The target is a TGS domain-containing protein from Desulfuromonadia, or possibly one domain of it: MQVRVKLVGVFKIDRFRQEMCDYPEGITVMEVARQLGLSEKILGIALINGVHSGFDSILQDGDDLTLMPILEGG

The starting design is a 93-residue minibinder: SLDALADRLLEGYADFFADLAASFIEDRRAAGEEVSPSTFFDHLVNNGILTAMVMVELRRYPELSESQKQRVVRRVEERVGDVFEEIFAELLQ

In silico complex, binder last:
Amino acid sequence: MQVRVKLVGVFKIDRFRQEMCDYPEGITVMEVARQLGLSEKILGIALINGVHSGFDSILQDGDDLTLMPILEGG
Amino acid sequence: SLDALADRLLEGYADFFADLAASFIEDRRAAGEEVSPSTFFDHLVNNGILTAMVMVELRRYPELSESQKQRVVRRVEERVGDVFEEIFAELLQ
């Protein structure tokens, strides 16, 4: 299934700002973050289709996912 | 002070707001929809996104009461409109 992934702040570094990514059905937001190599310690919030969502949320085909770190990424 | 904390958070978010605004502009224009600082404010503030951003940062301050945390959120909300005006002025040049 396809998810449009948008990265904010330091998450963009050596990655991308926005890409269409393919994932298995049933994947969670946290699992996507892990596949992108994002540090769990600095995960801030996730937005699914513009709505603040938990990291255990399951993504659907065509979802728009934004991942944002905390400010103290250090 | 709580106001000083809110002001530091607001300052730290500037690059995050620029990233979010750029995506917002792209998405709304692709949909043929209006973009402005006020529509972005509705998107971030009225949908609870800004509150969620601030509350995540406030986890480091367990000594603050819920009322004090909400004061920080309100202060950020009161000041964020000017930041959005500046960001949109730069992005839409």
């Amino acid at each position: 299934m396809q998810v449009r992934v948008k990265l904010v702040g330091v998450f963009k570094i050596d990655r991308f700002r926005q890409e269409m990514c393919d994932y298995p059905e049933g994947i969670t937001v946290m699992e996507v973050a892990r596949q992108l190599g994002l540090s769990e310690k600095i995960l801030g919030i996730a937005l699914i289709n513009g709505v603040h969502s938990g990291f255990d949320s399951i993504l659907q085909d065509g979802d728009d996912l934004t991942l944002m770190p905390i400010l103290e990424g250090g | 002070s709580l106001d000083a904390l809110a002001d530091r958070l607001l300052e730290g978010y500037a690059d995050f707001f620029a990233d979010l605004a750029a995506s917002f502009i792209e998405d709304r224009r692709a949909a043929g929809e209006e973009v402005s600082p006020s529509t972005f404010f509705d998107h971030l503030v009225n949908n609870g996104i800004l509150t969620a951003m601030v509350m995540v940062e406030l986890r480091r301050y367990p000594e603050l009461s819920e009322s004090q945390k909400q004061r920080v959120v309100r202060r950020v909300e009161e000041r964020v409109g000017d930041v959005f005006e500046e960001i949109f002025a730069e992005l839409l040049q």

The site spans the target's strands and loops. The binder's first helix runs past target Val8, Met68 and Leu71 and the positively charged Lys6, Lys12 and Arg17. Its third helix meets target Gly44, Ile45, Leu47, His52 and the stretch from Met68 to Glu72. All structures and effects on binding are computer predictions, not measurements. Each design changes the binder and is compared with its parent, the best design so far.

Binder Leu20 rests on target Met68, while binder Glu57 lies against target Ile70 and Leu71 and hydrogen-bonds to the Leu71 backbone. Does Leu20Val with Glu57Val retain, exceed or fall short of the parent's predicted binding? It falls far short. No reliable bound arrangement emerges, so new contacts cannot be read. Valine is shorter than either residue and has no side-chain hydrogen bonds to offer, but either change could be responsible.

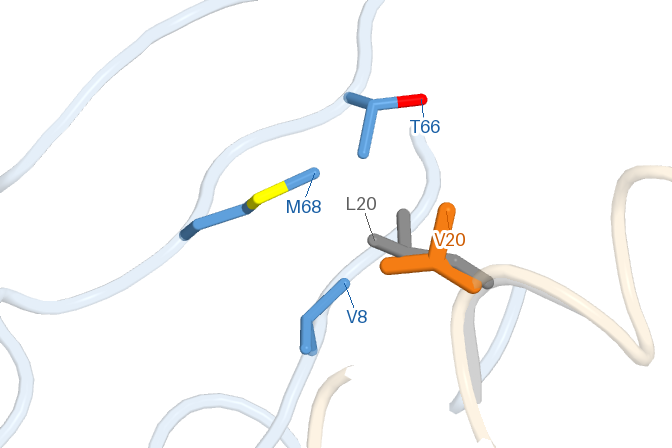
Leu20Val near target Val8, Thr66 and Met68, with the old side chain gray, the new one orange and target residues blue. Throughout, dashed lines are the polar contacts of just the one model drawn; a bond that most other predictions lack is treated as absent in the text.

Binder His43, in the second helix, only grazes target Gly50. True or false: His43Gln boosts predicted affinity. False; it goes down. Gln43 has no lasting contact with the target, and binder Val56 leaves target Ile45, although binder Ser23 and Asp27 gain hydrogen bonds to target Gln18. These mixed shifts do not clearly explain the decline.

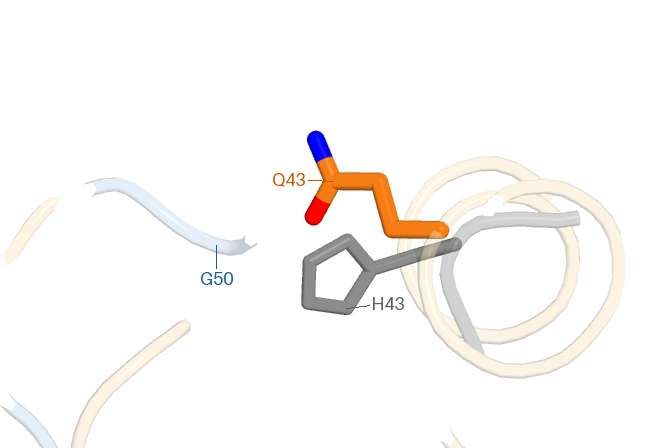
His43Gln near target Gly50.

In the first helix, binder Leu9 just reaches target Leu71, and binder Ala22 has no regular partner. Would you expect Leu9Phe with Ala22Glu to destabilise the modelled complex? No, it is likely stabilised, and this becomes the parent. Phe9 settles against Leu71 and Glu22 against target Arg17. A larger nonpolar surface and an acid beside a positive charge are both plausible gains, though their shares are unknown.

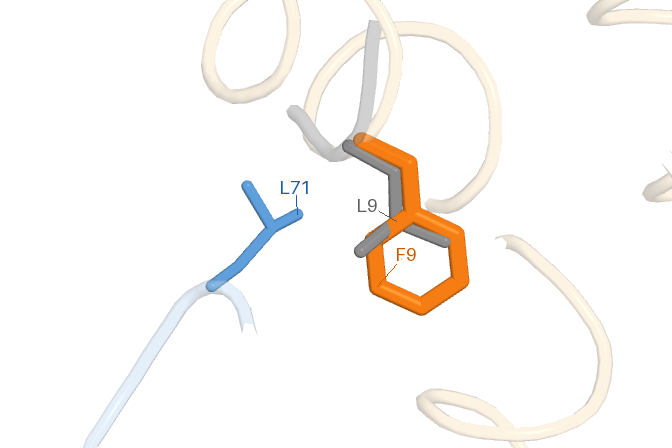
Leu9Phe beside target Leu71.

Binder Tyr13 leans on target Leu71, and binder Arg60, in the third helix, now only brushes target Glu72. How does Tyr13Trp with Arg60Phe compare with the parent in predicted binding? It roughly retains it, and the parent stays. Trp13 still covers Leu71, while Phe60 meets target Ile70. Both rings may simply be tolerated, or a gain may offset a loss.

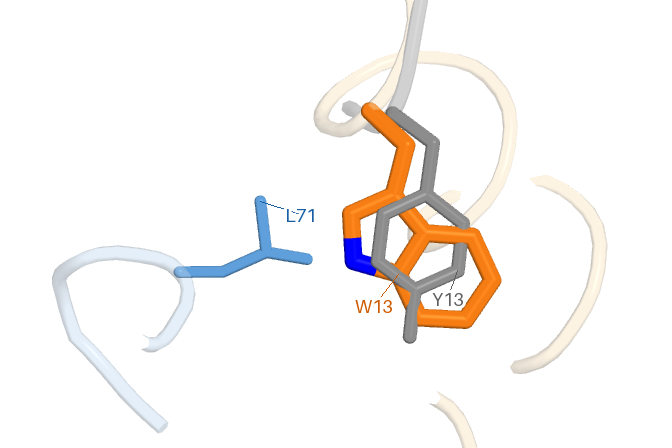
Tyr13Trp beside target Leu71.

True or false: Tyr13Leu, replacing the ring on target Leu71 with a smaller nonpolar side chain, raises predicted affinity. True, it goes up, and the change is kept. Leu13 holds the same contact, while binder Phe9 leaves Leu71 and binder Ser23 gains a hydrogen bond to target Arg17. Leucine may fit this nonpolar neighbour more comfortably than tyrosine does.

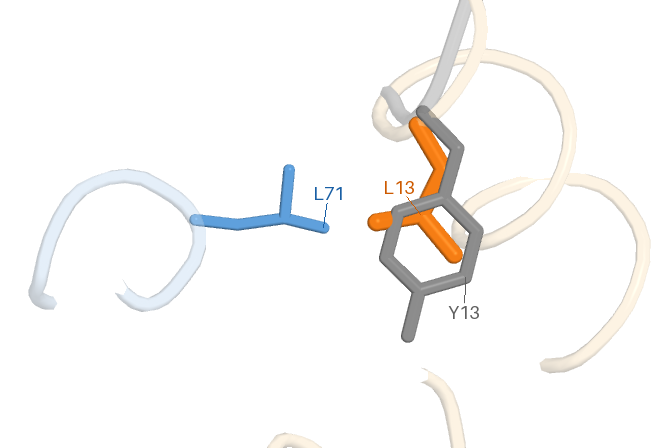
Tyr13Leu beside target Leu71.

Binder Leu20 sits on target Met68, and binder Glu22 lightly touches target Arg17. Would you expect Leu20Met with Glu22Asp to destabilise the modelled complex? Yes, it is likely destabilised. Met20 still meets Met68, but the shorter Asp22 no longer reaches the target, and binder Ser23 loses target Lys6 and Arg17. A new salt bridge from binder Arg8 to target Glu72 apparently does not compensate. Reach at position 22 may matter, though methionine could also be costly.

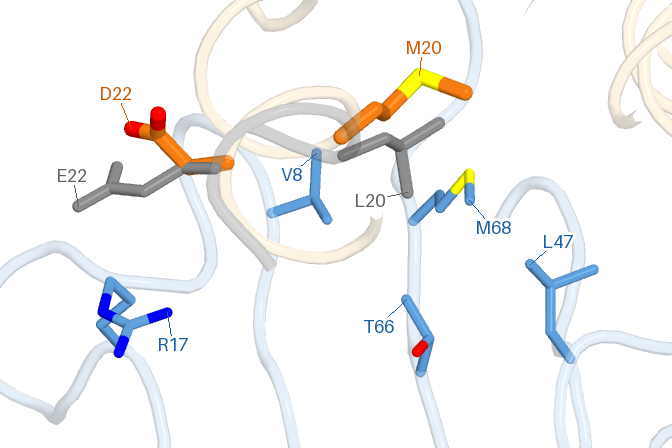
Leu20Met and Glu22Asp near target Val8, Arg17 and Met68.

Binder Phe16, in the first helix, nestles among target Val8, Gly9, Pro69, Ile70 and Leu71. Determine whether Phe16His retains, exceeds or falls short of the parent's computed binding. It falls short. His16 touches target Val8, Met68 and Pro69 and hydrogen-bonds to the Ile70 backbone, but gives up Gly9 and Leu71. A smaller, polar ring probably covers this largely hydrophobic patch less well, even with the added bond.

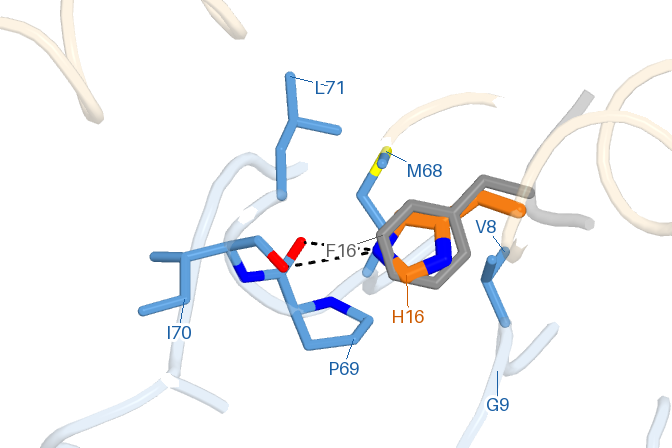
Phe16His among target Val8, Gly9, Met68, Pro69, Ile70 and Leu71.

Binder Leu13 contacts target Leu71, and binder Val56, in the third helix, covers target Gly44 and Ile45. True or false: Leu13Gln with Val56Ala improves predicted affinity. False; it drops sharply. Gln13 remains on Leu71, but Ala56 reaches only Gly44. One change puts a polar amide against a nonpolar side chain and the other removes nonpolar bulk, so both may contribute.

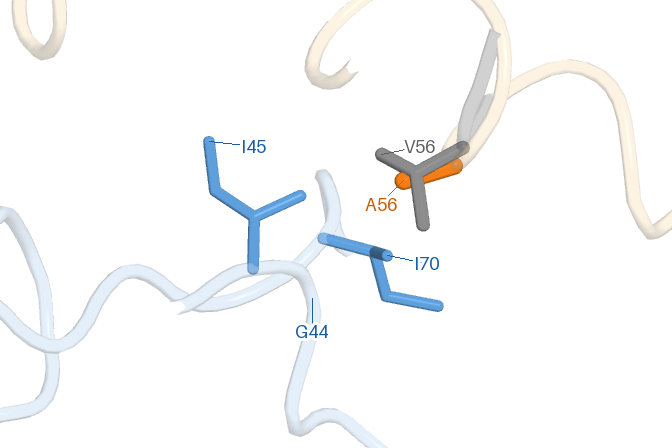
Val56Ala near target Gly44, Ile45 and Ile70.

Binder Glu57 lies along target Ile70 and Leu71 and bonds to the Leu71 backbone. Would you expect Glu57Leu to destabilise the modelled complex? Yes, and by a wide margin. Leu57 keeps touching Leu71 but loses Ile70 and the hydrogen bond, and binder Phe16 also leaves Ile70. The carboxylate probably anchors this stretch of target backbone, which neither leucine nor the earlier valine can do.

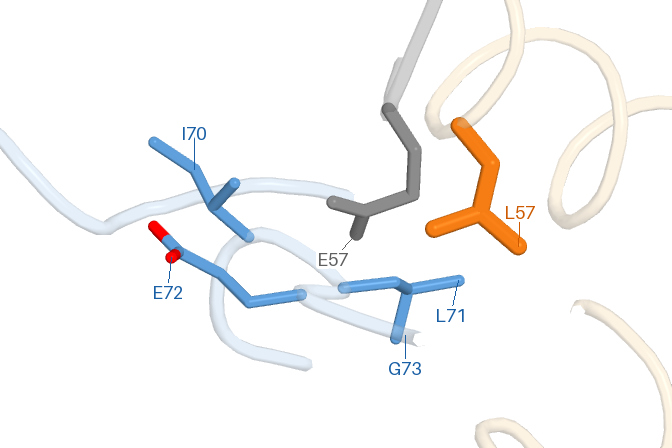
Glu57Leu beside target Ile70, Leu71 and Glu72.

Leu13Asn alters the binder leucine that rests on target Leu71. Does it retain, exceed or fall short of the parent's predicted binding? It falls far short. Asn13 still touches Leu71, while binder Phe16 loses target Ile70. Asparagine is close to leucine in size, which suggests that its polarity is the problem: a contact can persist without being favourable.

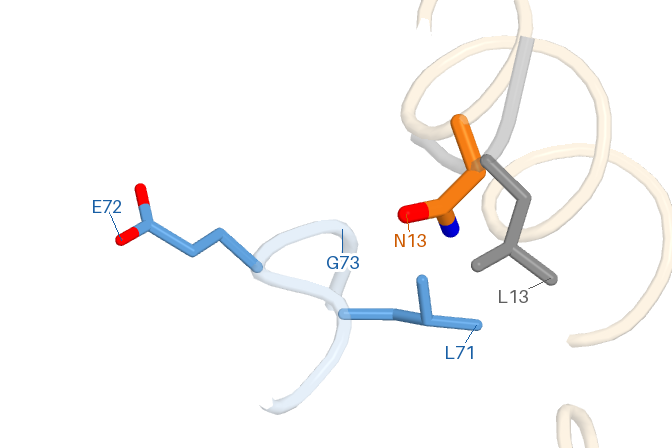
Leu13Asn near target Leu71, Glu72 and Gly73.

Binder Glu22 skims target Arg17, and binder Glu26, a helical turn away, forms a salt bridge with it. True or false: Glu22Leu with Glu26Asp boosts predicted affinity. False; it goes down. Both new residues only graze Arg17, and binder Ser23 loses its hydrogen bond there too. Removing one acid and shortening the other probably leaves the arginine poorly paired, though their separate costs are unclear.

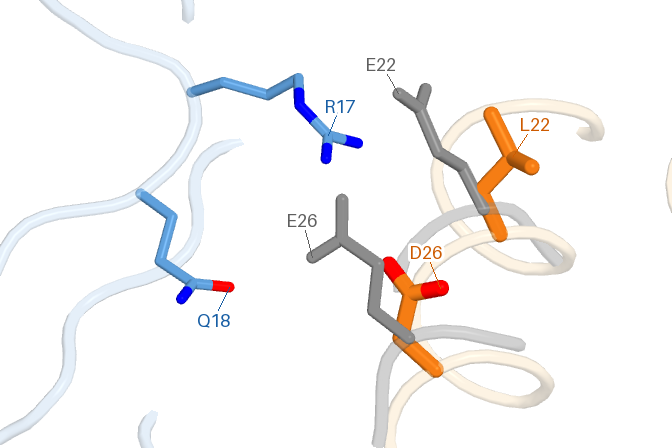
Glu22Leu and Glu26Asp near target Arg17 and Gln18.

Binder Asp19 touches target Val8, hydrogen-bonds to the Gly9 backbone and forms a salt bridge with Lys12. Binder Ser23 touches target Lys6 and hydrogen-bonds to Arg17. Would you expect Asp19Glu with Ser23Phe to destabilise the modelled complex? No, it is likely stabilised, and both changes are carried forward. Glu19 preserves all of aspartate's interactions, while Phe23 spreads across Lys6, Arg17 and Gln18. Binder His43 and Asn47 also settle onto target Gly50. The ring may benefit from the carbon-rich stems of those long side chains, but neither change is tested alone.

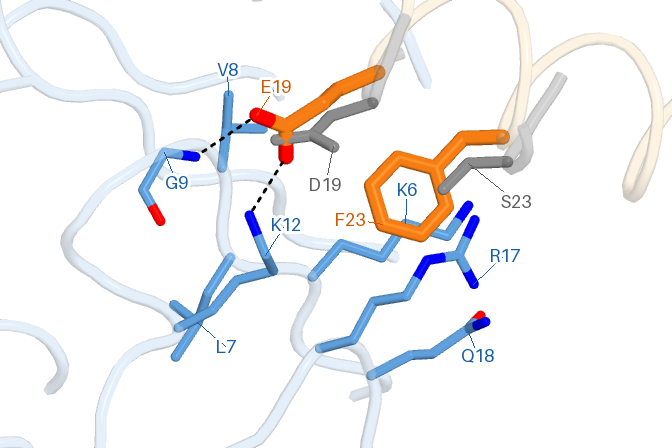
Asp19Glu and Ser23Phe near target Lys6, Val8, Gly9, Lys12, Arg17 and Gln18.

In this parent, binder Glu22 forms a salt bridge with target Arg17. How does Glu22Leu alone compare in predicted binding? It falls short. Leu22 makes only glancing contact with Arg17, and binder Asn47 leaves target Gly50 and Val51. With the earlier aspartate result, this suggests that position 22 benefits from both negative charge and length.

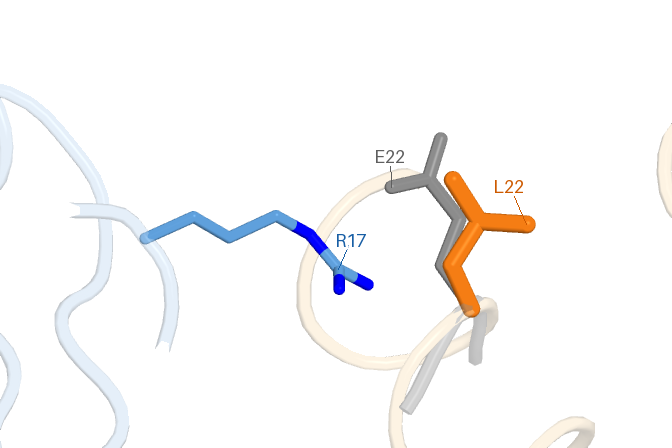
Glu22Leu beside target Arg17.

Binder Leu13 sits against target Leu71, while binder Glu19 engages target Val8, the Gly9 backbone and Lys12. True or false: Leu13Ile with Glu19Gln raises predicted affinity. False; it drops steeply. Ile13 still meets Leu71 and Gln19 keeps the same partners, but the salt bridge to Lys12 becomes a hydrogen bond from a neutral amide. The lost charge, isoleucine's branching near the backbone, or both could account for the fall.

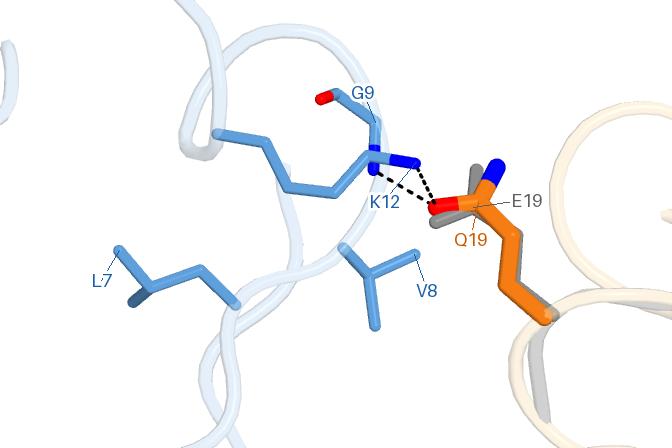
Glu19Gln near target Val8, Gly9 and Lys12.

Binder Glu57 still touches target Ile70 and Leu71 and bonds to the Leu71 backbone. Would you expect Glu57Leu to destabilise the modelled complex now that the parent carries Glu19 and Phe23? Yes, it is again greatly destabilised. Leu57 touches Leu71 and target Glu72, but the hydrogen bond is gone, and binder Phe16 loses target Ile70 and Gly74. Gains elsewhere apparently cannot replace this polar anchor.

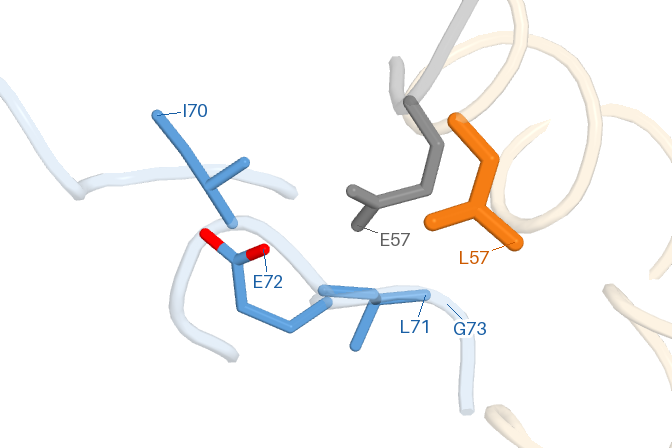
Glu57Leu beside target Ile70, Leu71, Glu72 and Gly73.

Binder Asp27, in the first helix, forms a salt bridge with target Lys6 but also sits near the similarly charged target Asp64. Determine whether Asp27Asn retains, exceeds or falls short of the parent's computed binding. It falls short. Asn27 only hydrogen-bonds to Lys6, and binder Arg60 loses its salt bridge with target Glu72. The attraction to Lys6 seems to outweigh any repulsion from Asp64.

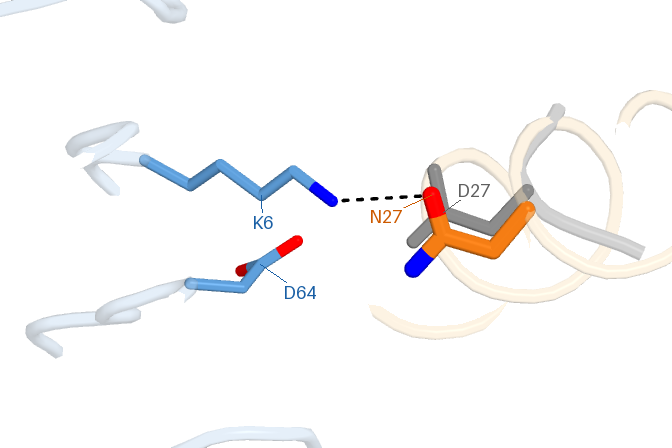
Asp27Asn near target Lys6 and Asp64.

The best design carries Leu9Phe, Tyr13Leu, Asp19Glu, Ala22Glu and Ser23Phe, has a confidently modelled interface and is predicted to bind far better than the start: SLDALADRFLEGLADFFAELAEFFIEDRRAAGEEVSPSTFFDHLVNNGILTAMVMVELRRYPELSESQKQRVVRRVEERVGDVFEEIFAELLQ

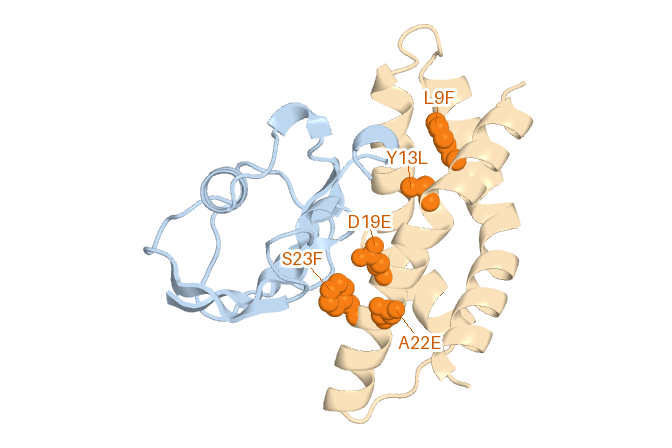
The final complex, with the target pale blue, the binder pale orange and side chains that differ from the start as orange spheres.

Against this target, the predictions favor a nonpolar centre bordered by acids. In the centre, they favor binder Leu13 on target Leu71 and binder Phe16 on the patch around target Val8, Met68 and Pro69. Binder Leu20 on target Met68 and Val56 on target Gly44 and Ile45 look worth keeping, though they change only alongside other residues. Binder Glu57 appears especially important for its hydrogen bond to the target's Leu71 backbone.

Along the border, the predictions favor binder Glu19 facing target Lys12, Glu22 and Glu26 facing target Arg17, and Asp27 facing target Lys6, with Phe23 lying among them and His43 retained near target Gly50. The support for positions 19, 23 and 26 comes from paired changes. The predictions disfavor polar side chains at binder positions 13 and 16, a nonpolar one at 57, and shortening the acids that reach Arg17 or neutralising any of those along the border.